User: Which surface of the bacterial ribosomal subunit interface protein does this 92-residue minibinder cover?

Target: MKLAFWFDRVSTEGDIKRKIAKKLAGLDKYLKHVSSDLREGWVKLSKGERWGYKVKVDLKIPGKDVVAEGRDENLLTAVDQVMNKLQQGLKKKIGKEKAKRR

Starting binder: EELLDIIFSLDNVSYKVDIENPNNAVAAVRVEDVEEAIEAVKKKAKGYDVSVEREGDYTVIVASKDGEKLYIYVGTPDFDVDKVMKEGMKLV

Folding the sequences together gives this model.
Amino acid sequence: MKLAFWFDRVSTEGDIKRKIAKKLAGLDKYLKHVSSDLREGWVKLSKGERWGYKVKVDLKIPGKDVVAEGRDENLLTAVDQVMNKLQQGLKKKIGKEKAKRR
Amino acid sequence: EELLDIIFSLDNVSYKVDIENPNNAVAAVRVEDVEEAIEAVKKKAKGYDVSVEREGDYTVIVASKDGEKLYIYVGTPDFDVDKVMKEGMKLV
């Protein structure tokens, strides 16, 4: 999976960046029906308007994009919120595609 | 790979890379002193063939080694170097 990261006034350690990348790359298992060269995610990490961190991910895959946002004082927790929402969105997209074939 | 290690070691960096096959990557770095940042990148990319192109408002560093290529767009905080990097993202 190709990942484009934008860090908007967010600085974090390399270990955290690697953990974030590995978490998001784990979405590949939900994208097996998508050609590997078409698996791209756009990730923006920013400070929240009033507190914490905001994470937005837009999965650039064929058809309708799957998009999710998360917010938390802990950056990895905000990413986990997004991961949960993306997994749910991908399961819904896959389920709709299977229903069409039935 | 060493390309991911370089990218993840940089502060104030936006980037695009294939996590499973990190052969090419594009990054943008925002710094107060561009010349100091160029030297820091050269140290982190030790063992790579490094070229530097100054474009006036920003600088492009290209580090290459055995089929790996890293494009680093360097700018000051007042310049939107991320916008220029987005054009470079087509290379990755």
């Amino acid at each position: 999976m190709k990942l484009a990261f934008w860090f908007d006034r967010v600085s974090t350690e390399g270990d955290i960046k690697r953990k974030i990348a590995k978490k998001l790359a784990g979405l590949d298992k939900y994208l097996k029906h998508v050609s590997s060269d078409l698996r791209e995610g756009w990730v923006k990490l920013s400070k929240g308007e009033r507190w914490g961190y905001k994470v937005k991910v837009d999965l650039k895959i064929p058809g309708k994009d799957v998009v999710a946002e998360g917010r938390d004082e802990n950056l990895l927790t905000a990413v986990d919120q997004v991961m949960n929402k993306l997994q749910q969105g991908l399961k819904k997209k896959i389920g709709k595609e299977k229903a069409k074939r039935r | 790979e060493e390309l991911l290690d370089i990218i993840f070691s940089l502060d104030n960096v936006s980037y695009k890379v294939d996590i499973e096959n990190p052969n090419n990557a594009v990054a943008a770095v925002r710094v107060e002193d561009v010349e100091e940042a160029i030297e820091a990148v050269k140290k982190k990319a030790k063992g790579y063939d490094v070229s530097v192109e100054r474009e006036g408002d920003y600088t492009v560093i290209v580090a290459s080694k055995d089929g790996e290529k890293l494009y680093i767009y360097v700018g000051t905080p007042d310049f939107d170097v991320d916008k220029v990097m987005k054009e470079g993202m087509k290379l990755v």

Expert: It covers the target's N-terminal strand and a neighboring helix. The binder's first strand pairs with that strand, with backbone hydrogen bonds from Y15 to target F5 and from V17 to target L3. Binder F8 and I19 rest against the target helix, while the binder's third helix covers target W6. All structures here are generated by a model, and the effects on binding are predicted from them, not measured.

User: Take the best design so far as the parent of each mutant. What does the binder substitution V17L do?

Expert: It underperforms the parent in silico. V17 pairs with the backbone of target L3, but the leucine mutant cannot be placed reliably, so the cause is unclear.

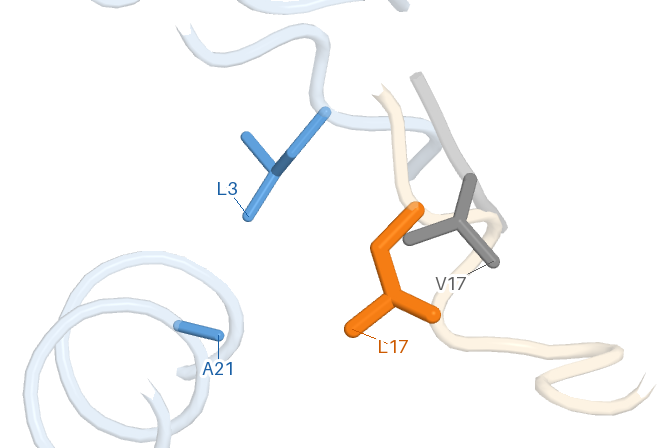
V17L near target L3 and A21, with the old side chain gray, the new one orange and target residues blue. In every panel, a dashed line is a polar contact in that particular model; the text follows the consensus of the predictions, so the two can differ.

User: What about a small polar residue there, V17S?

Expert: This mutant also underperforms, and its position on the target is uncertain. Valine favors strand conformations more than serine or leucine does, which may help the pairing in this parent.

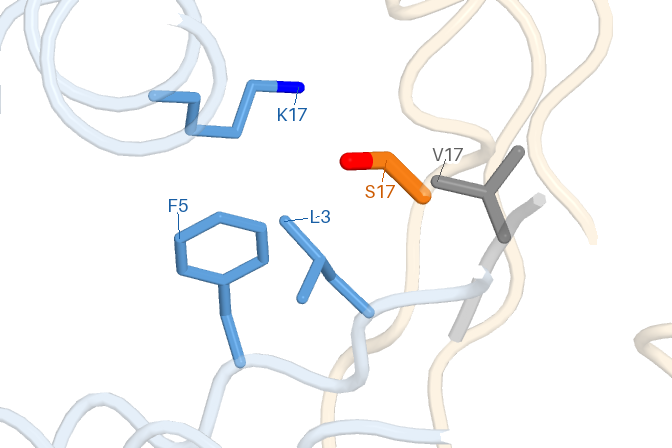
V17S beside target L3, F5 and K17.

User: How does I19Y fare?

Expert: The parent outperforms it in silico. From the loop after the first strand, I19 nestles against target L3, A21 and A25. Tyrosine may be too bulky for that patch, though there is no dependable model of the complex to confirm it.

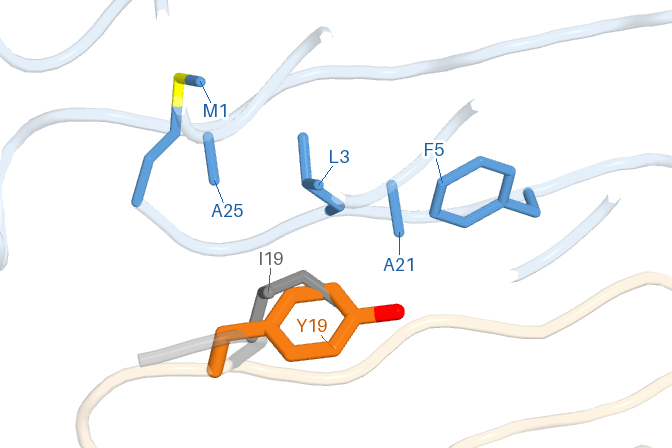
I19Y among target M1, L3, F5, A21 and A25.

User: And Y15F, in the first strand?

Expert: Y15F outperforms the parent in silico and is carried forward. Phenylalanine keeps the backbone bond to target F5 and the packing against target F5 and F7, so this nonpolar patch may simply prefer a ring without a hydroxyl. Elsewhere, binder F8 gains contact with target G14 and a backbone hydrogen bond to target K17, while binder R30 loses its bond to target F7.

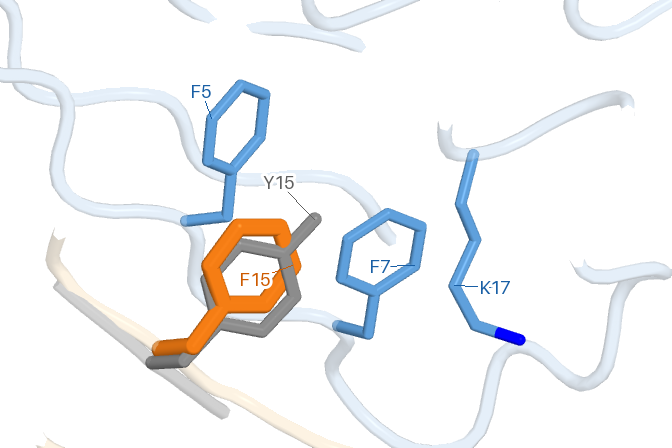
Y15F with target F5, F7 and K17.

User: Does E20D change anything?

Expert: It comes out about level, so the parent stays. The shorter loop residue adds a hydrogen bond to the backbone of target M1, but still holds a negative charge near target D28.

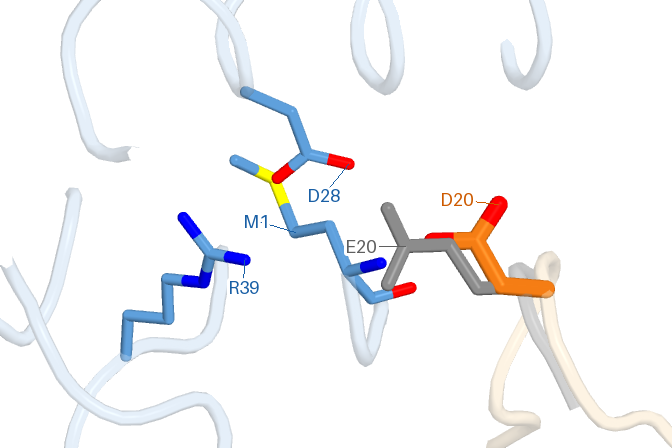
E20D near target M1, D28 and R39.

User: What happens with S14N?

Expert: It outperforms the parent by a wide margin in silico and replaces it. In the parent, this first-strand serine hydrogen-bonds to the backbone of target F7. Asparagine keeps that bond and also lies against target W6, as binder D82 and K86 now do, although hydrogen bonds from binder D11 and D82 are lost. The longer amide plausibly lets one residue serve both the polar backbone and the indole ring.

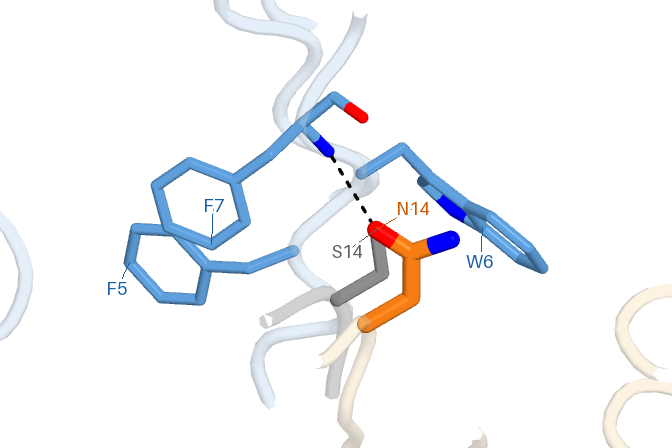
S14N alongside target F5, W6 and F7.

User: With Y15F+S14N in place, what does F8Y do?

Expert: It underperforms in silico. F8, in the first helix, lies across target G14, K17, R18 and A21. Tyrosine keeps target K17 and R18 but loses G14 and A21, suggesting that the hydroxyl fits poorly where those small residues let the ring approach.

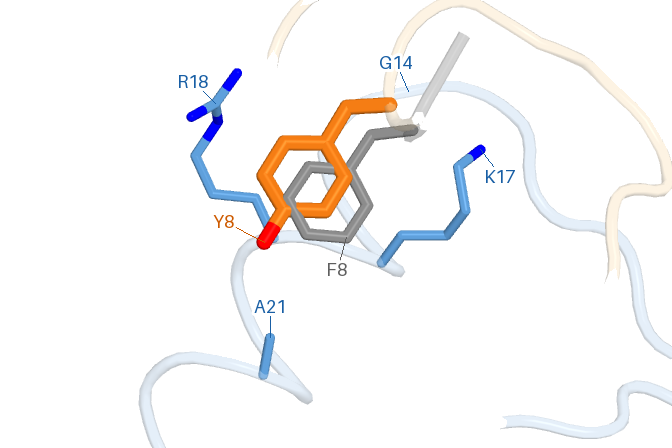
F8Y against target G14, K17, R18 and A21.

User: And L4M, in the same helix?

Expert: This one underperforms too. L4 only grazes target R18, and methionine makes no lasting contact, so the interface offers little explanation.

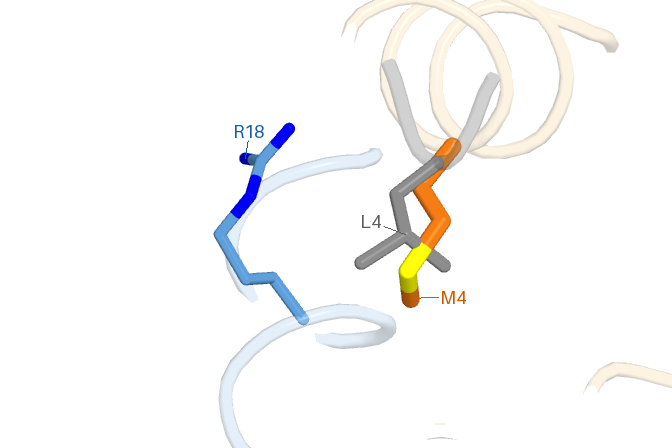
L4M near target R18.

User: How about D18Y, just past the first strand?

Expert: The mutant underperforms badly in silico. Either residue touches target K2, but the binder shifts: its V13 and F15 form backbone bonds with target R9 and F7, and its N14 loses target W6 and F7. This looks like a slip in strand register, whose new bonds apparently do not repay the losses.

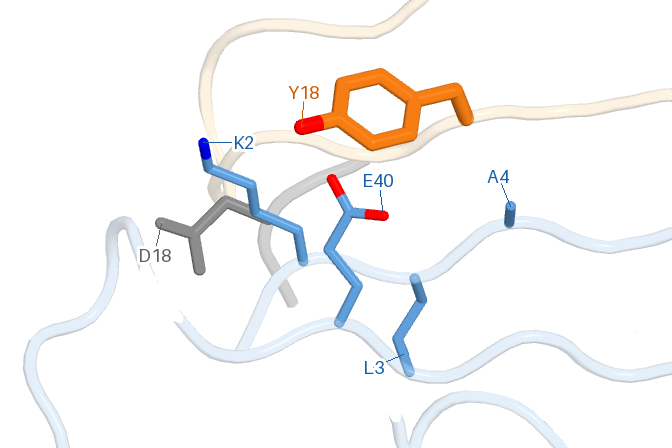
D18Y near target K2, L3, A4 and E40, with the old binder laid onto the new pose.

User: What does M85R do in the third helix?

Expert: The parent far outperforms it. M85 rests on target W6, whereas arginine lies against target W42, and binder D82, K86 and M89 all lose their packing on W6. A charged tip probably disrupts the cover that flexible, nonpolar methionine gives that ring.

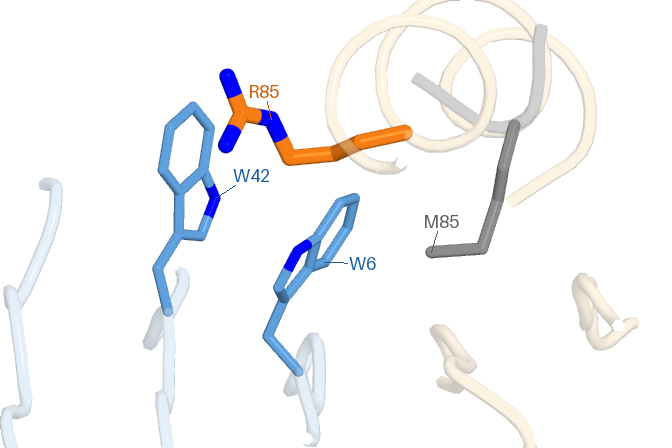
M85R with target W6 and W42.

User: Back at position 15, what about F15I?

Expert: It underperforms in silico. Isoleucine preserves the backbone bond and packing with target F5, but trades target F7 for K17. Both aromatic residues at this position reach target F5 and F7 together, which a shorter, branched side chain seems unable to do.

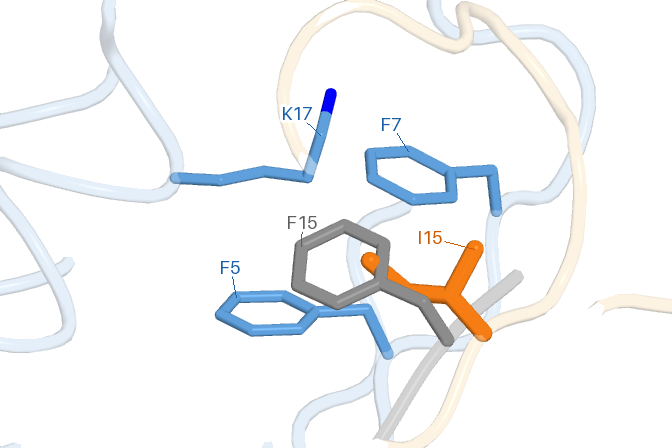
F15I beside target F5, F7 and K17.

User: And F8H?

Expert: Histidine underperforms by a large margin. Like tyrosine, it retains target K17 and R18 and gives up G14 and A21, while binder D82 and K86 come off target W6. Both results suggest that this part of the target helix prefers a fully nonpolar ring.

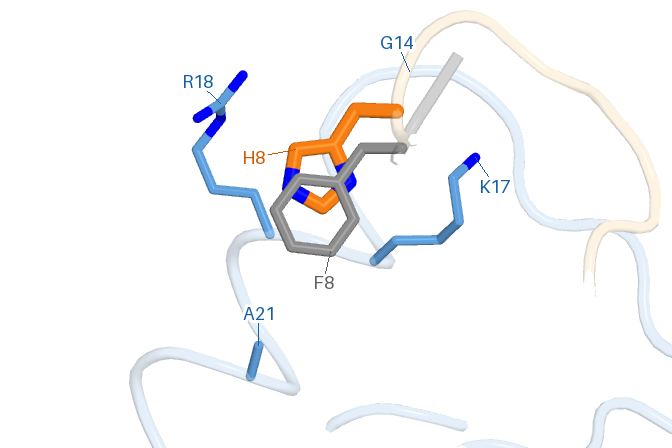
F8H against target G14, K17, R18 and A21.

User: How does L10K compare?

Expert: In silico, it underperforms heavily. L10 sits in the loop after the first helix and hydrogen-bonds to target K17 through its backbone. The lysine mutant has no trustworthy placement. Leucine may help shape the loop, but the contacts do not establish that.

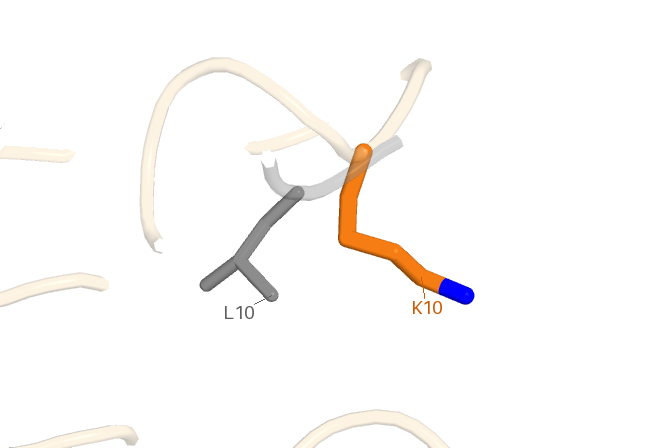
L10K, with no target residue close enough to be drawn.

User: What about K16W, in the first strand?

Expert: It also greatly underperforms. K16 lies against target K2 and A4 and forms a salt bridge with target E40. Tryptophan keeps the packing without the bridge, while binder F8 loses target A21 and binder K86 and M89 lose target W6. Its bulk may unsettle the wider interface.

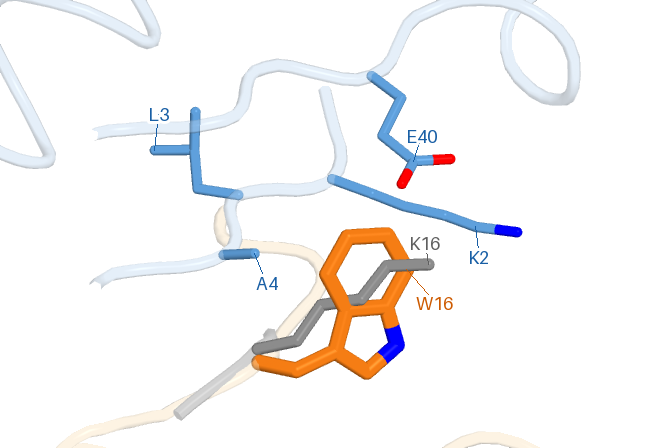
K16W among target K2, L3, A4 and E40.

User: And the double substitution K16I+V29I?

Expert: The pair outperforms the parent in silico, and both are carried forward. I16 keeps only target A4, so the salt bridge is evidently dispensable here. Position 29, in the second strand, has no steady target contact before or after. Binder V13 and F15 gain target K17, while binder I19 loses target M1 and L3. A compact, strand-favoring residue may suit position 16, but neither substitution can be credited alone.

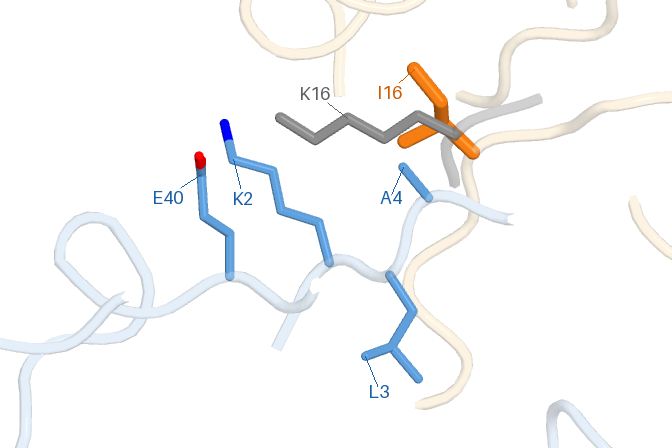
K16I among target K2, L3, A4 and E40.

User: What does E20D do on this parent?

Expert: Again it roughly ties, and it is not kept. Binder D18 gains a hydrogen bond to the backbone of target M1, but either acid at position 20 leaves a like charge beside target D28.

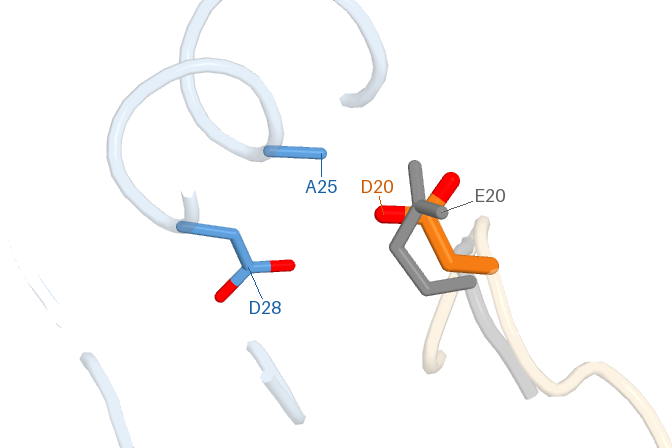
E20D near target A25 and D28.

User: How about E1L, at the binder's N-terminus?

Expert: There is no appreciable change in silico, so the parent remains. Neither residue holds a contact with the target, although binder F8 picks up target G14.

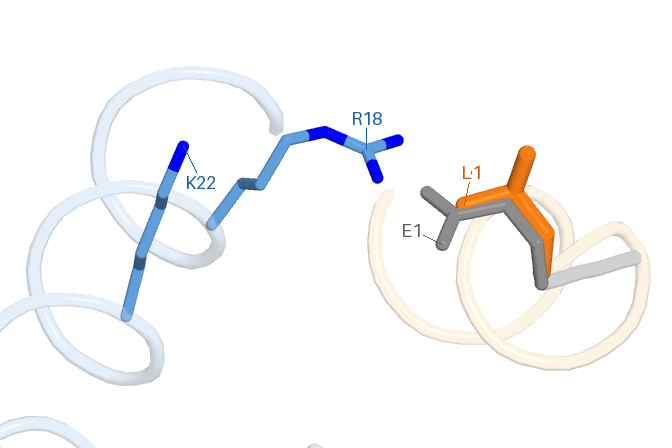
E1L with target R18 and K22.

User: What happens with V17L+I19S?

Expert: It about matches the parent and is not adopted. L17 keeps the backbone pairing with target L3 and adds packing against it. S19 retains target A25 and loses A21, but hydrogen-bonds to target D28 and the backbone of target M1. Since V17L alone underperforms on the starting design, the smaller neighbor may make room for leucine, though the parent has also changed.

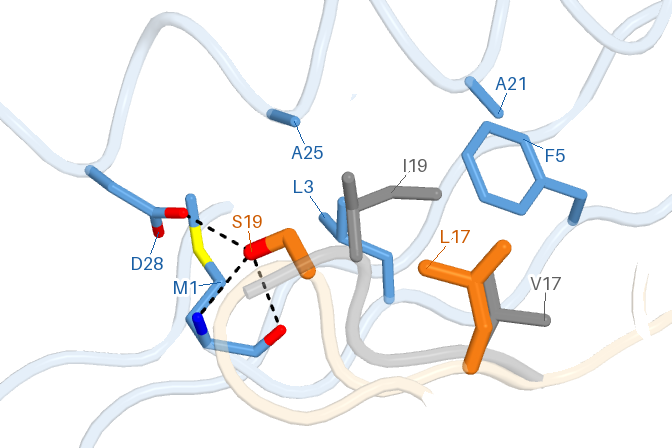
V17L+I19S among target M1, L3, F5, A21, A25 and D28.

User: And L10Q?

Expert: It underperforms sharply in silico. Glutamine keeps the backbone bond to target K17, yet binder V13 loses target K17 and binder D18 loses target K2. Taken with L10K, this hints that a nonpolar side chain supports the loop from within the binder.

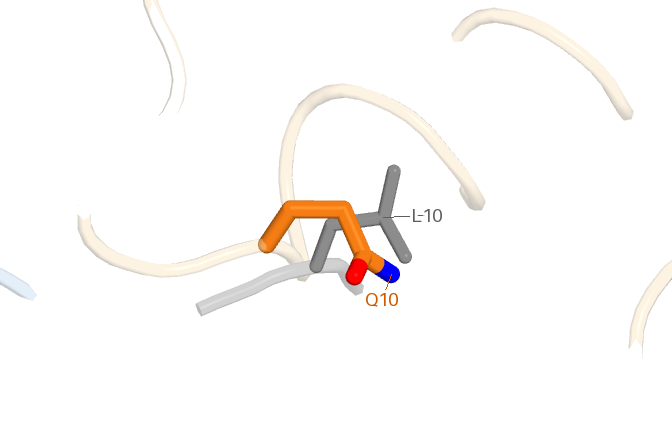
L10Q, with no target residue near enough to show.

User: Which design comes out best overall?

Expert: The one carrying S14N+Y15F+K16I+V29I. It far outperforms the starting design in silico, and its interface is predicted with confidence.

Final binder: EELLDIIFSLDNVNFIVDIENPNNAVAAIRVEDVEEAIEAVKKKAKGYDVSVEREGDYTVIVASKDGEKLYIYVGTPDFDVDKVMKEGMKLV

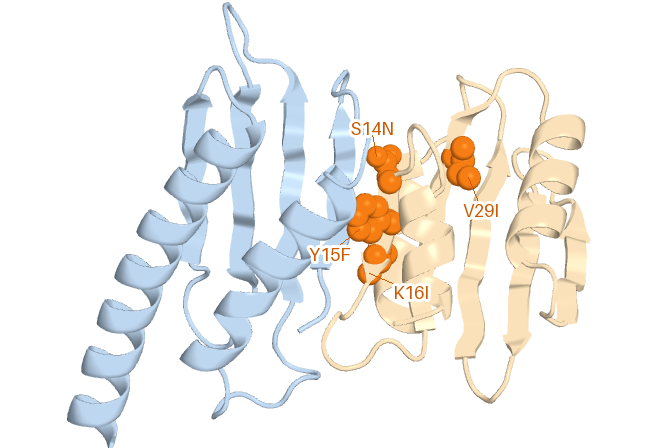
The whole final complex, with the target pale blue, the binder pale orange and side chains that differ from the start as orange spheres.

User: What does this target want from a binder?

Expert: The predictions favor a strand paired with target L3 and F5 through binder positions 17 and 15. Along it, they favor asparagine at 14 to meet target W6 and the F7 backbone, and phenylalanine at 15 to span target F5 and F7. Isoleucine at 16, over target A4, is supported only together with I29.

Around that strand, they favor nonpolar side chains: phenylalanine at 8 against the target helix, methionine at 85 on target W6, and leucine at 10 in the loop. Binder V17 with I19 does about as well as L17 with S19. Binder D5 forms a salt bridge with target R18, though no mutant tests its value.

They disfavor more polar rings at 8, polar or charged residues at 10, arginine at 85, and large aromatics at 16, 18 or 19. Methionine at 4, isoleucine at 15 and a lone leucine or serine at 17 are also predicted to weaken the design.